Engineer: How does an antibody grip a helical surface where acidic side chains crowd around a few greasy patches? The target is a phage tail assembly protein: MSQTQSDTFKLSYPFTTAAGTRVEQVELKRLTVKDLKQVRKISKDPADWDEPLIARSTGILPEDLDNMDLTDYMELQKRFQQVTGLGKSDENADAGAGAAGEVV

The starting heavy and light variable domains are: VH: EVKLVESGGDLVKPGGSLKLSCAASGFTFSSFKMSWVRQTPDKRLEWVATISRDGSLTYYPDSVKGRFTISRDNAKNTLYLQIDSLKSEDTAIYFCARDKVHNVYSYWGQGTSVTVSS VL: DIVMTQSPATLSVTPGDRVSLSCRASQTIGGGVHWYQQKSHESPRLLIKFASQLMSGIPSRFSGSGSGSDFTLSINSVEPEDVGVYYCQNGNTKLVTFGGGTKLEIK

Predicted starting complex, target first:
Amino acid sequence: MSQTQSDTFKLSYPFTTAAGTRVEQVELKRLTVKDLKQVRKISKDPADWDEPLIARSTGILPEDLDNMDLTDYMELQKRFQQVTGLGKSDENADAGAGAAGEVV
Amino acid sequence: EVKLVESGGDLVKPGGSLKLSCAASGFTFSSFKMSWVRQTPDKRLEWVATISRDGSLTYYPDSVKGRFTISRDNAKNTLYLQIDSLKSEDTAIYFCARDKVHNVYSYWGQGTSVTVSS
Amino acid sequence: DIVMTQSPATLSVTPGDRVSLSCRASQTIGGGVHWYQQKSHESPRLLIKFASQLMSGIPSRFSGSGSGSDFTLSINSVEPEDVGVYYCQNGNTKLVTFGGGTKLEIK
Repeated sequence: MSQTQSDTFKLSYPFTTAAGTRVEQVELKRLTVKDLKQVRKISKDPADWDEPLIARSTGILPEDLDNMDLTDYMELQKRFQQVTGLGKSDENADAGAGAAGEVV
Repeated sequence: EVKLVESGGDLVKPGGSLKLSCAASGFTFSSFKMSWVRQTPDKRLEWVATISRDGSLTYYPDSVKGRFTISRDNAKNTLYLQIDSLKSEDTAIYFCARDKVHNVYSYWGQGTSVTVSS
Repeated sequence: DIVMTQSPATLSVTPGDRVSLSCRASQTIGGGVHWYQQKSHESPRLLIKFASQLMSGIPSRFSGSGSGSDFTLSINSVEPEDVGVYYCQNGNTKLVTFGGGTKLEIK
């Protein structure tokens, strides 16, 4: 709710999911601690968490994210980081917070 | 500790067949798409197959389409590559790789060697 | 198919040198380039994804840049342990291709 103004963006390159749904914009919903707990069951490596968390936040299946144009996917990653604070740049993670080299 | 272990590589004659396996551990196998990438003797890397998380979607380059079949058994945490109608250009080390969105190959096995020689 | 062209083919350096490895795509691919290191007798190891995102556990002397069709892997002070072959890869799901590699060696 309080982060909703960064929650929606229009794709530069709309696409169609495997199920036939046309995607022209993406809404990023707030995630909860429950979401993170579920994703940690998939892998203990924090570098693996961004994809399933993005899928949960957007409601777009991982397989369908593969059909998203790379320009839009990279913008999605950037907005996801801004909304959640996860997936800080790996350059910054090495330099400023060696203990926090977790998420991309 | 993600671990991927390939097996099944052998010396075969042109026109023969092999089935390669990749045993996965240290992560929830069914939550990741998987790929096979081969390294030819000249050290070039070539992607040869990708399979979706539940196995329902498969992808191949034209160079191997129709001859290679990727499959997975999520209950056994095992990835497979069936290689038919082998040609000399299929000689390579075959790696299985854990694959992420936009083909980020985050972990690779140690490879299994396939040699096609008459 | 998208051709990924790496140059130079071989780069001989002295420890401490700053080096740059070039990767050029035959068409625009945005930031969808991934970089791998392969040391002798080892499997490839992911260093950088999406052109510039350094993987956890990779030394900060490695960095990546570029967009569109021209990409660079940089090592700002080469260490002896960096010897190996470096590959770039386009991230296109349907048309995954790798560059031919750049061999980094110590003089």

Analyst: It has to offset the cost of pulling water away from those acids. Positions run sequentially along each chain, with no antibody numbering scheme. All the structures and binding effects here are computed, and none is measured.

Engineer: The first round has light M to T at position 55, in CDR-L2, and light T to Y at position 93, in CDR-L3. Would they improve our hit?

Analyst: No, the prediction is a lateral change. Light T55 gives up methionine's faint contact with target A47 and D90, while light Y93 keeps the packing on target D66 and extends it to N67. The parent sequence, our best design so far, stays.

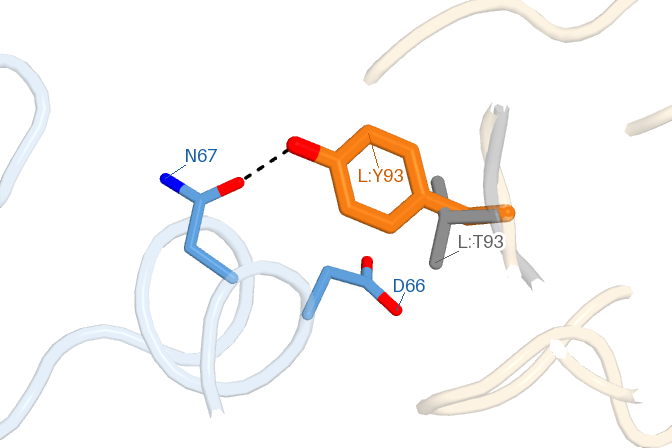
Light T to Y at position 93 beside target D66 and N67, with the old side chain gray, the new one orange and the target blue. In every panel, a dashed line is a polar contact in that particular model; the description keeps to bonds found in a majority of the models.

Engineer: Is binding worse or better with light L to I at position 54, in CDR-L2?

Analyst: Neither, as modelled. Leucine only grazes target D90 and E91, and isoleucine has no lasting contact. The pose shifts, but there seems little here to lose.

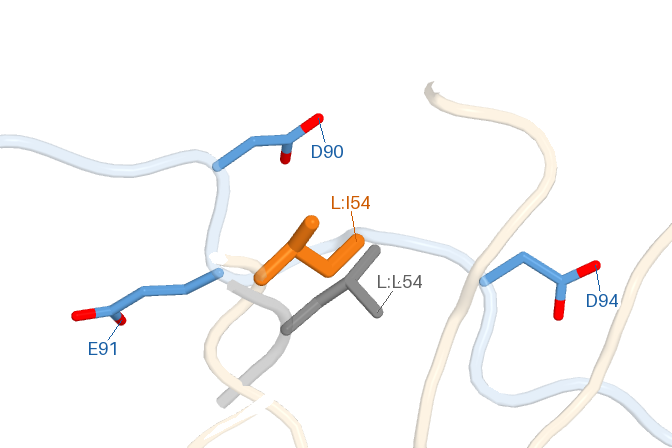
Light L to I at position 54, with target D90, E91 and D94.

Engineer: Do light G to F at position 32, in CDR-L1, and light S to H at position 56, in CDR-L2, improve recognition?

Analyst: No, predicted recognition worsens. Light F32 rests against target L70, which glycine scarcely reaches, and light H56 loses serine's faint touch on target D90. The pose moves and heavy V101 comes off target D66. Added bulk may displace the binder, though neither swap can be singled out.

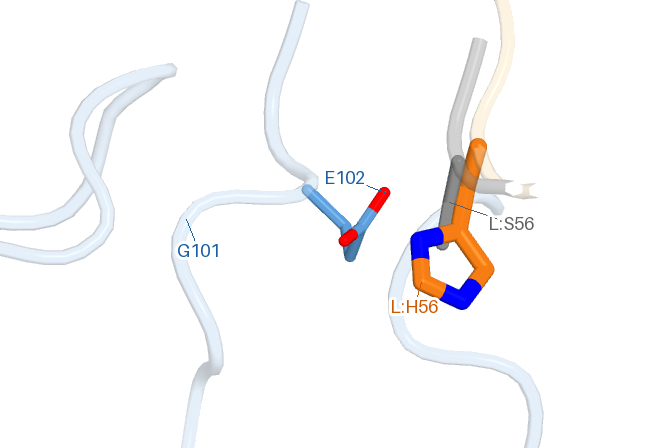
Light S to H at position 56, with target G101 and E102.

Engineer: Any binding penalty from light S to G at position 52, in CDR-L2?

Analyst: None is predicted, and no bonus either. Serine merely brushes target E91 and glycine makes no stable contact, so the hydroxyl looks dispensable.

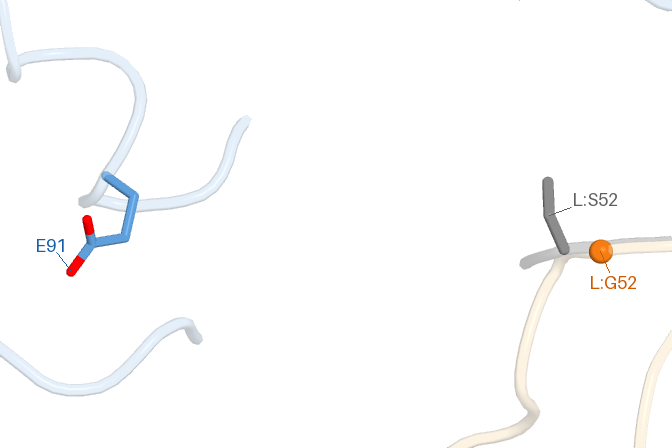
Light S to G at position 52, with target E91.

Engineer: Is heavy V to S at position 101, in CDR-H3, worse at binding than the parent sequence?

Analyst: No, they compute as comparable. Valine lies against target E51, L65, D66 and Y73, and its backbone hydrogen-bonds to E51. Serine keeps only E51, through packing and a hydrogen bond. Its polar contact may offset the lost packing.

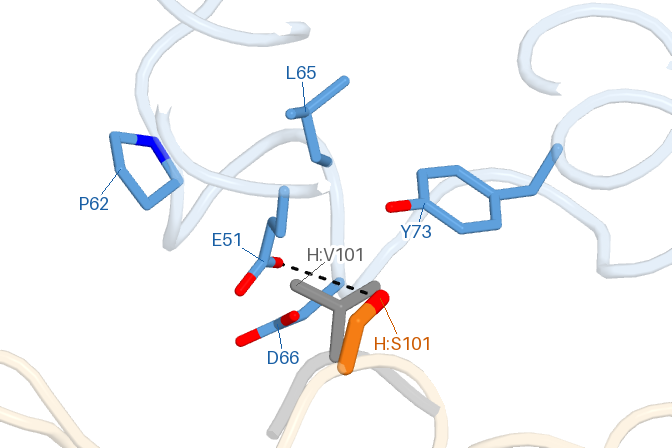
Heavy V to S at position 101, with target E51, P62, L65, D66 and Y73.

Engineer: Would heavy T to S at position 28, in CDR-H1, with heavy Y to S at position 107, in CDR-H3, improve our hit?

Analyst: Yes, a predicted improvement, and the pair enters the parent sequence. Heavy S28 keeps the packing and backbone-to-backbone bond with target I42, but drops threonine's other hydrogen bonds to the target backbone at K41 and I42. Heavy S107 loses tyrosine's bond to target D45, while heavy K33 gains packing on target D66. These contacts, mostly losses, don't explain the gain, and neither swap can take sole credit.

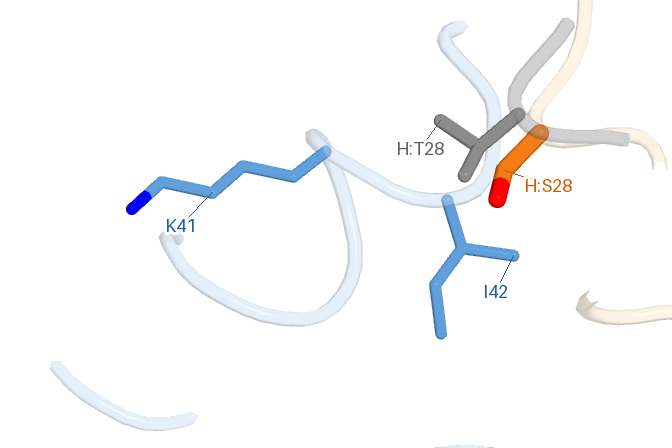
Heavy T to S at position 28, with target K41 and I42.

Engineer: Is binding worse or better with heavy H to F at position 102, in CDR-H3?

Analyst: Better in the prediction, so it joins the parent sequence. Both rings lie on target L70 and Y73, with a backbone bond to D66. Phenylalanine gives up histidine's bond to the target M68 backbone, but a nonpolar ring probably suits this greasy patch better. Elsewhere, light K94 gains a hydrogen bond to target N67, and heavy F32 and K33 stop packing on target D48 and D66, respectively.

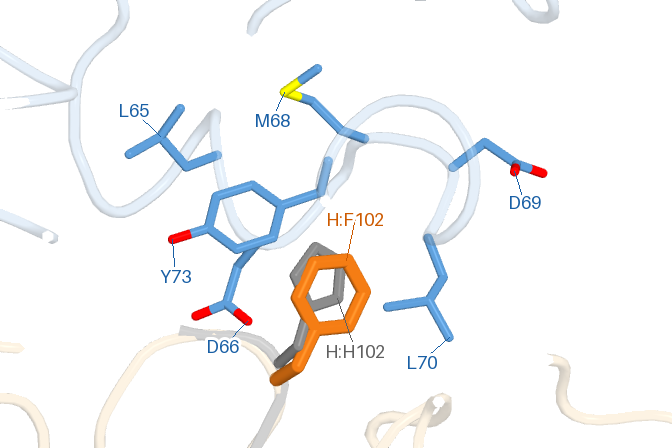
Heavy H to F at position 102, with target D66, M68, L70 and Y73.

Engineer: Does heavy S to D at position 28 improve recognition?

Analyst: No, modelled recognition is unaffected. Aspartate keeps the same packing and backbone bond with target I42, and a main-chain bond needs no particular side chain.

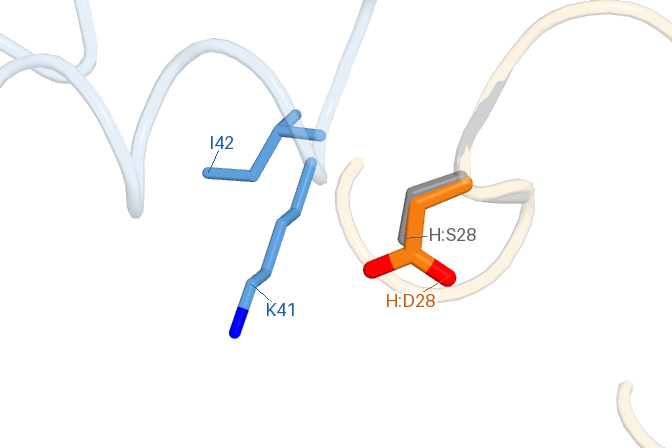
Heavy S to D at position 28, with target K41 and I42.

Engineer: Any penalty from light Q to N at position 53, in CDR-L2?

Analyst: Yes, a predicted penalty. Glutamine hydrogen-bonds to target Q77, while asparagine holds no contact. The same amide on a side chain one carbon shorter probably cannot reach.

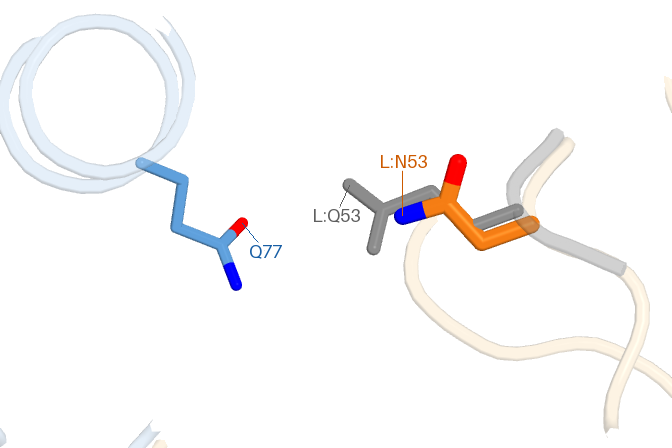
Light Q to N at position 53, with target Q77.

Engineer: Is heavy S to T at position 28, with heavy K to R at position 33 in CDR-H1, worse than the parent sequence?

Analyst: Yes, it computes as worse. Threonine restores the bond to the target K41 backbone, and arginine keeps lysine's salt bridge to target D66. Heavy R53 gains a bridge to target E51, while light K94 loses target N67. The contacts offer no clear cause.

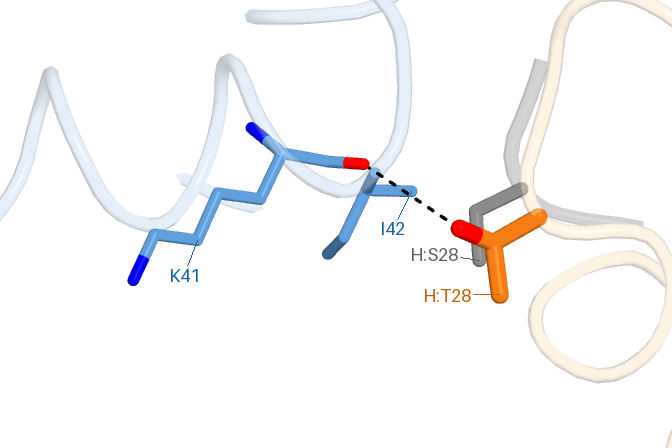
Heavy S to T at position 28, with target K41 and I42.

Engineer: Would heavy K to V at position 100, in CDR-H3, improve our hit?

Analyst: No, a predicted setback. Lysine forms salt bridges with target D48 and D50 and bonds to the A47 backbone, whereas valine retains only the packing on E51. Heavy V101 also loses its backbone bond to target E51, and heavy R53 trades target E63 for E51. This acidic cluster appears to need a long, positive partner.

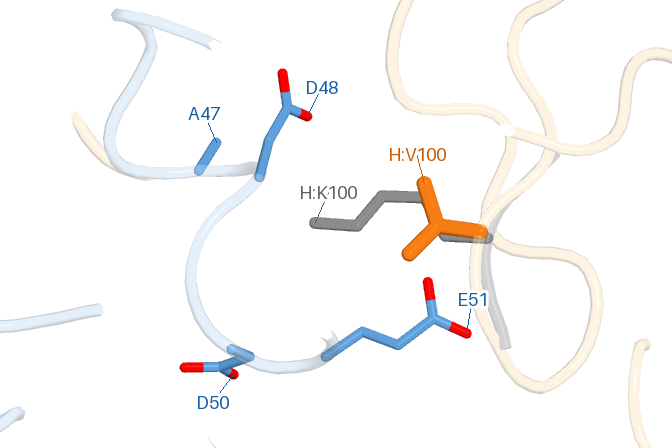
Heavy K to V at position 100, with target A47, D48, D50 and E51.

Engineer: Is binding worse or better with heavy F to L at position 102?

Analyst: Far worse, by prediction. Phenylalanine sits on target L70 and Y73, but the leucine variant cannot be placed reliably, so its contacts are unknown. Since histidine and phenylalanine both fit, a flat aromatic ring may matter more than greasiness alone.

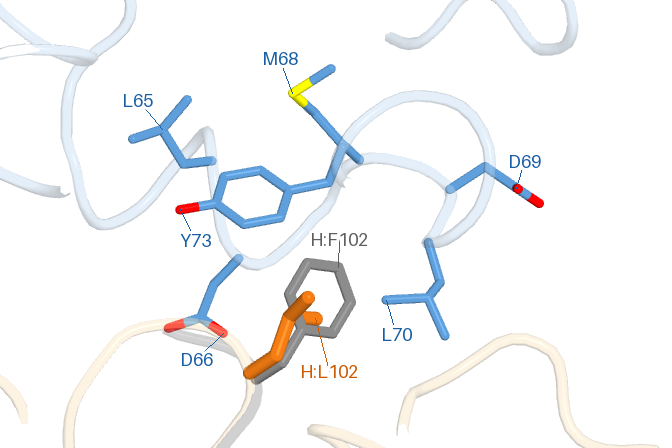
Heavy F to L at position 102, laid onto the earlier design's pose, with target D66, L70 and Y73.

Engineer: Do heavy S to N at position 31, in CDR-H1, and light G to E at position 32 improve recognition?

Analyst: No, predicted recognition worsens sharply. Heavy N31 packs on target I42 as serine does. Light E32 presses on target L70, while light N92 loses that residue and light K94 loses target N67. A carboxylate against leucine, on an already acidic surface, is a plausible cause, but the pairing leaves that unproven.

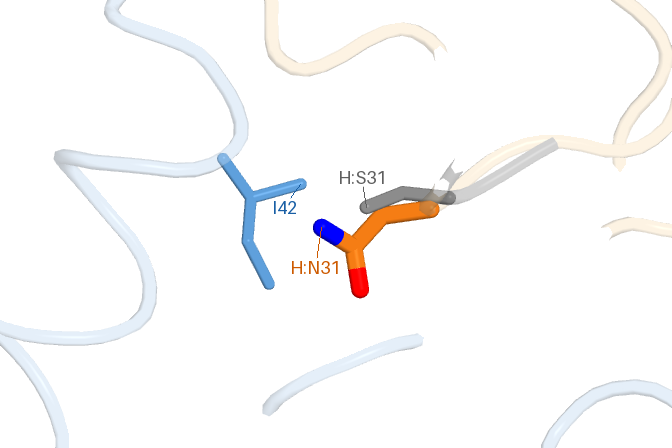
Heavy S to N at position 31, with target I42.

Engineer: Any penalty from heavy F to L at position 27, in CDR-H1, with light Q to K at position 53?

Analyst: Yes, the modelling shows a penalty. Either residue at heavy 27 only skims target I42, while light K53 loses glutamine's bond to target Q77. The pose shifts and heavy R53 loses its bridge to target E63. Losing Q77 echoes the asparagine round, though the heavy swap may contribute.

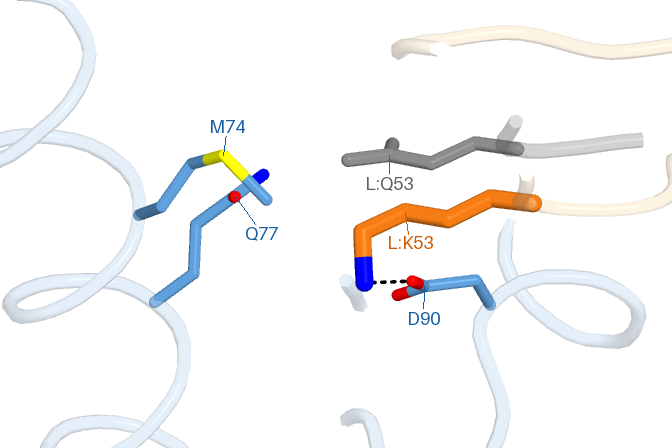
Light Q to K at position 53, with target M74, Q77 and D90.

Engineer: Is heavy S to T at position 28, with heavy V to S at position 101, worse than the parent sequence?

Analyst: Yes, it is predicted to be worse. Threonine again bonds to the target K41 backbone. Serine replaces valine's packing with hydrogen bonds to target E51 and D66, and heavy K100 loses its bridge to target D48. That serine is neutral alone in an earlier parent sequence, so the threonine, the combination or the changed background could be responsible.

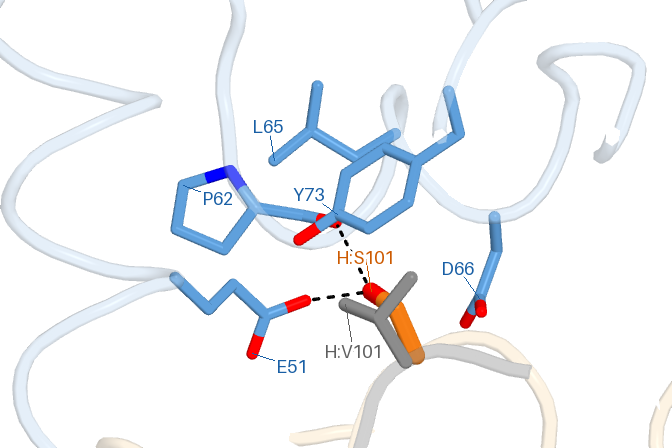
Heavy V to S at position 101, with target E51, P62, L65, D66 and Y73.

Engineer: Would heavy V to R at position 101 improve our hit?

Analyst: Yes, a predicted improvement, and it becomes the parent sequence. Arginine keeps valine's contacts and adds a salt bridge to target D66, plus hydrogen bonds to Y73 and the P62 backbone. Its long stem can pack while its charged tip meets the acid, which likely explains the gain. The pose shifts: heavy K33 and the heavy F102 backbone release target D66, and heavy R53 moves its bridge there from target E63.

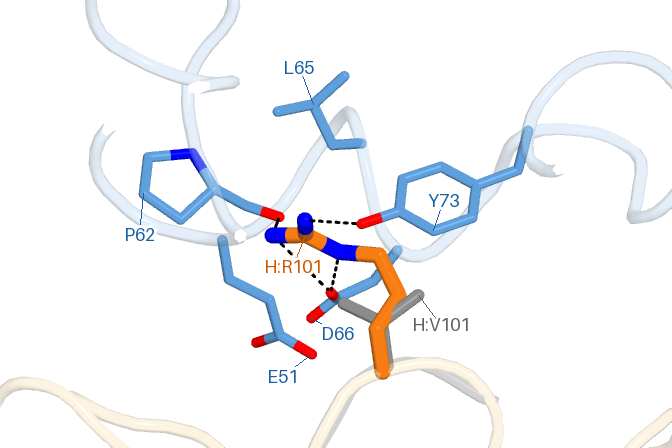
Heavy V to R at position 101, with the old binder laid onto the new pose, beside target E51, P62, L65, D66 and Y73.

Engineer: Is binding worse or better with heavy R to T at position 101 and light S to K at position 52?

Analyst: Far worse, as computed. Threonine still bonds to target E51 and packs on L65, D66 and Y73, but arginine's salt bridge and its bonds to P62 and Y73 vanish. The pose shifts, and heavy K33 regains target D66 as heavy R53 loses it. Light 52 has no lasting contact either way, so losing arginine is the likelier cause, though it is not isolated.

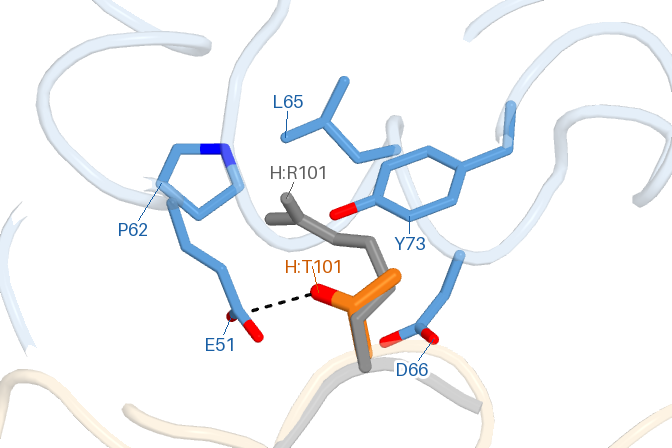
Heavy R to T at position 101, with target E51, P62, L65, D66 and Y73.

Engineer: Which design comes out best overall?

Analyst: The one with heavy T to S at position 28, V to R at position 101, H to F at position 102 and Y to S at position 107, and an unchanged light chain. It is predicted to bind far better than the start, with a confidently modelled interface: VH: EVKLVESGGDLVKPGGSLKLSCAASGFSFSSFKMSWVRQTPDKRLEWVATISRDGSLTYYPDSVKGRFTISRDNAKNTLYLQIDSLKSEDTAIYFCARDKRFNVYSSWGQGTSVTVSS VL: DIVMTQSPATLSVTPGDRVSLSCRASQTIGGGVHWYQQKSHESPRLLIKFASQLMSGIPSRFSGSGSGSDFTLSINSVEPEDVGVYYCQNGNTKLVTFGGGTKLEIK

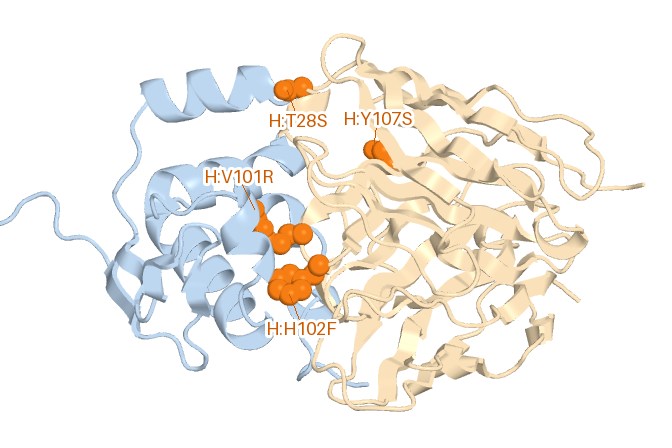
The whole final complex, with the target pale blue, the binder pale orange and side chains that differ from the start as orange spheres.

Engineer: What does this target want from a binder?

Analyst: The predictions favor long, positive side chains facing its acids: heavy R98 and K100 at the target D48 and D50 cluster, and heavy R53 and R101 at target D66. They favor an aromatic ring at heavy 102, preferably phenylalanine, on target L70 and Y73, with light F50 and N92 also on L70. Heavy S28, S31 and F32 cover target I42, with serine or aspartate serving equally at 28.

They also favor keeping light Q53, although its bond to target Q77 is not seen in the final pose. They argue against valine at heavy 100 and leucine at heavy 102. More tentatively, since these appear only in paired swaps, they disfavor bulk or negative charge at light 32 and a return to threonine at heavy 28. Swaps at light 52, 54 and 55, on the fringe of the interface, bring no predicted gain.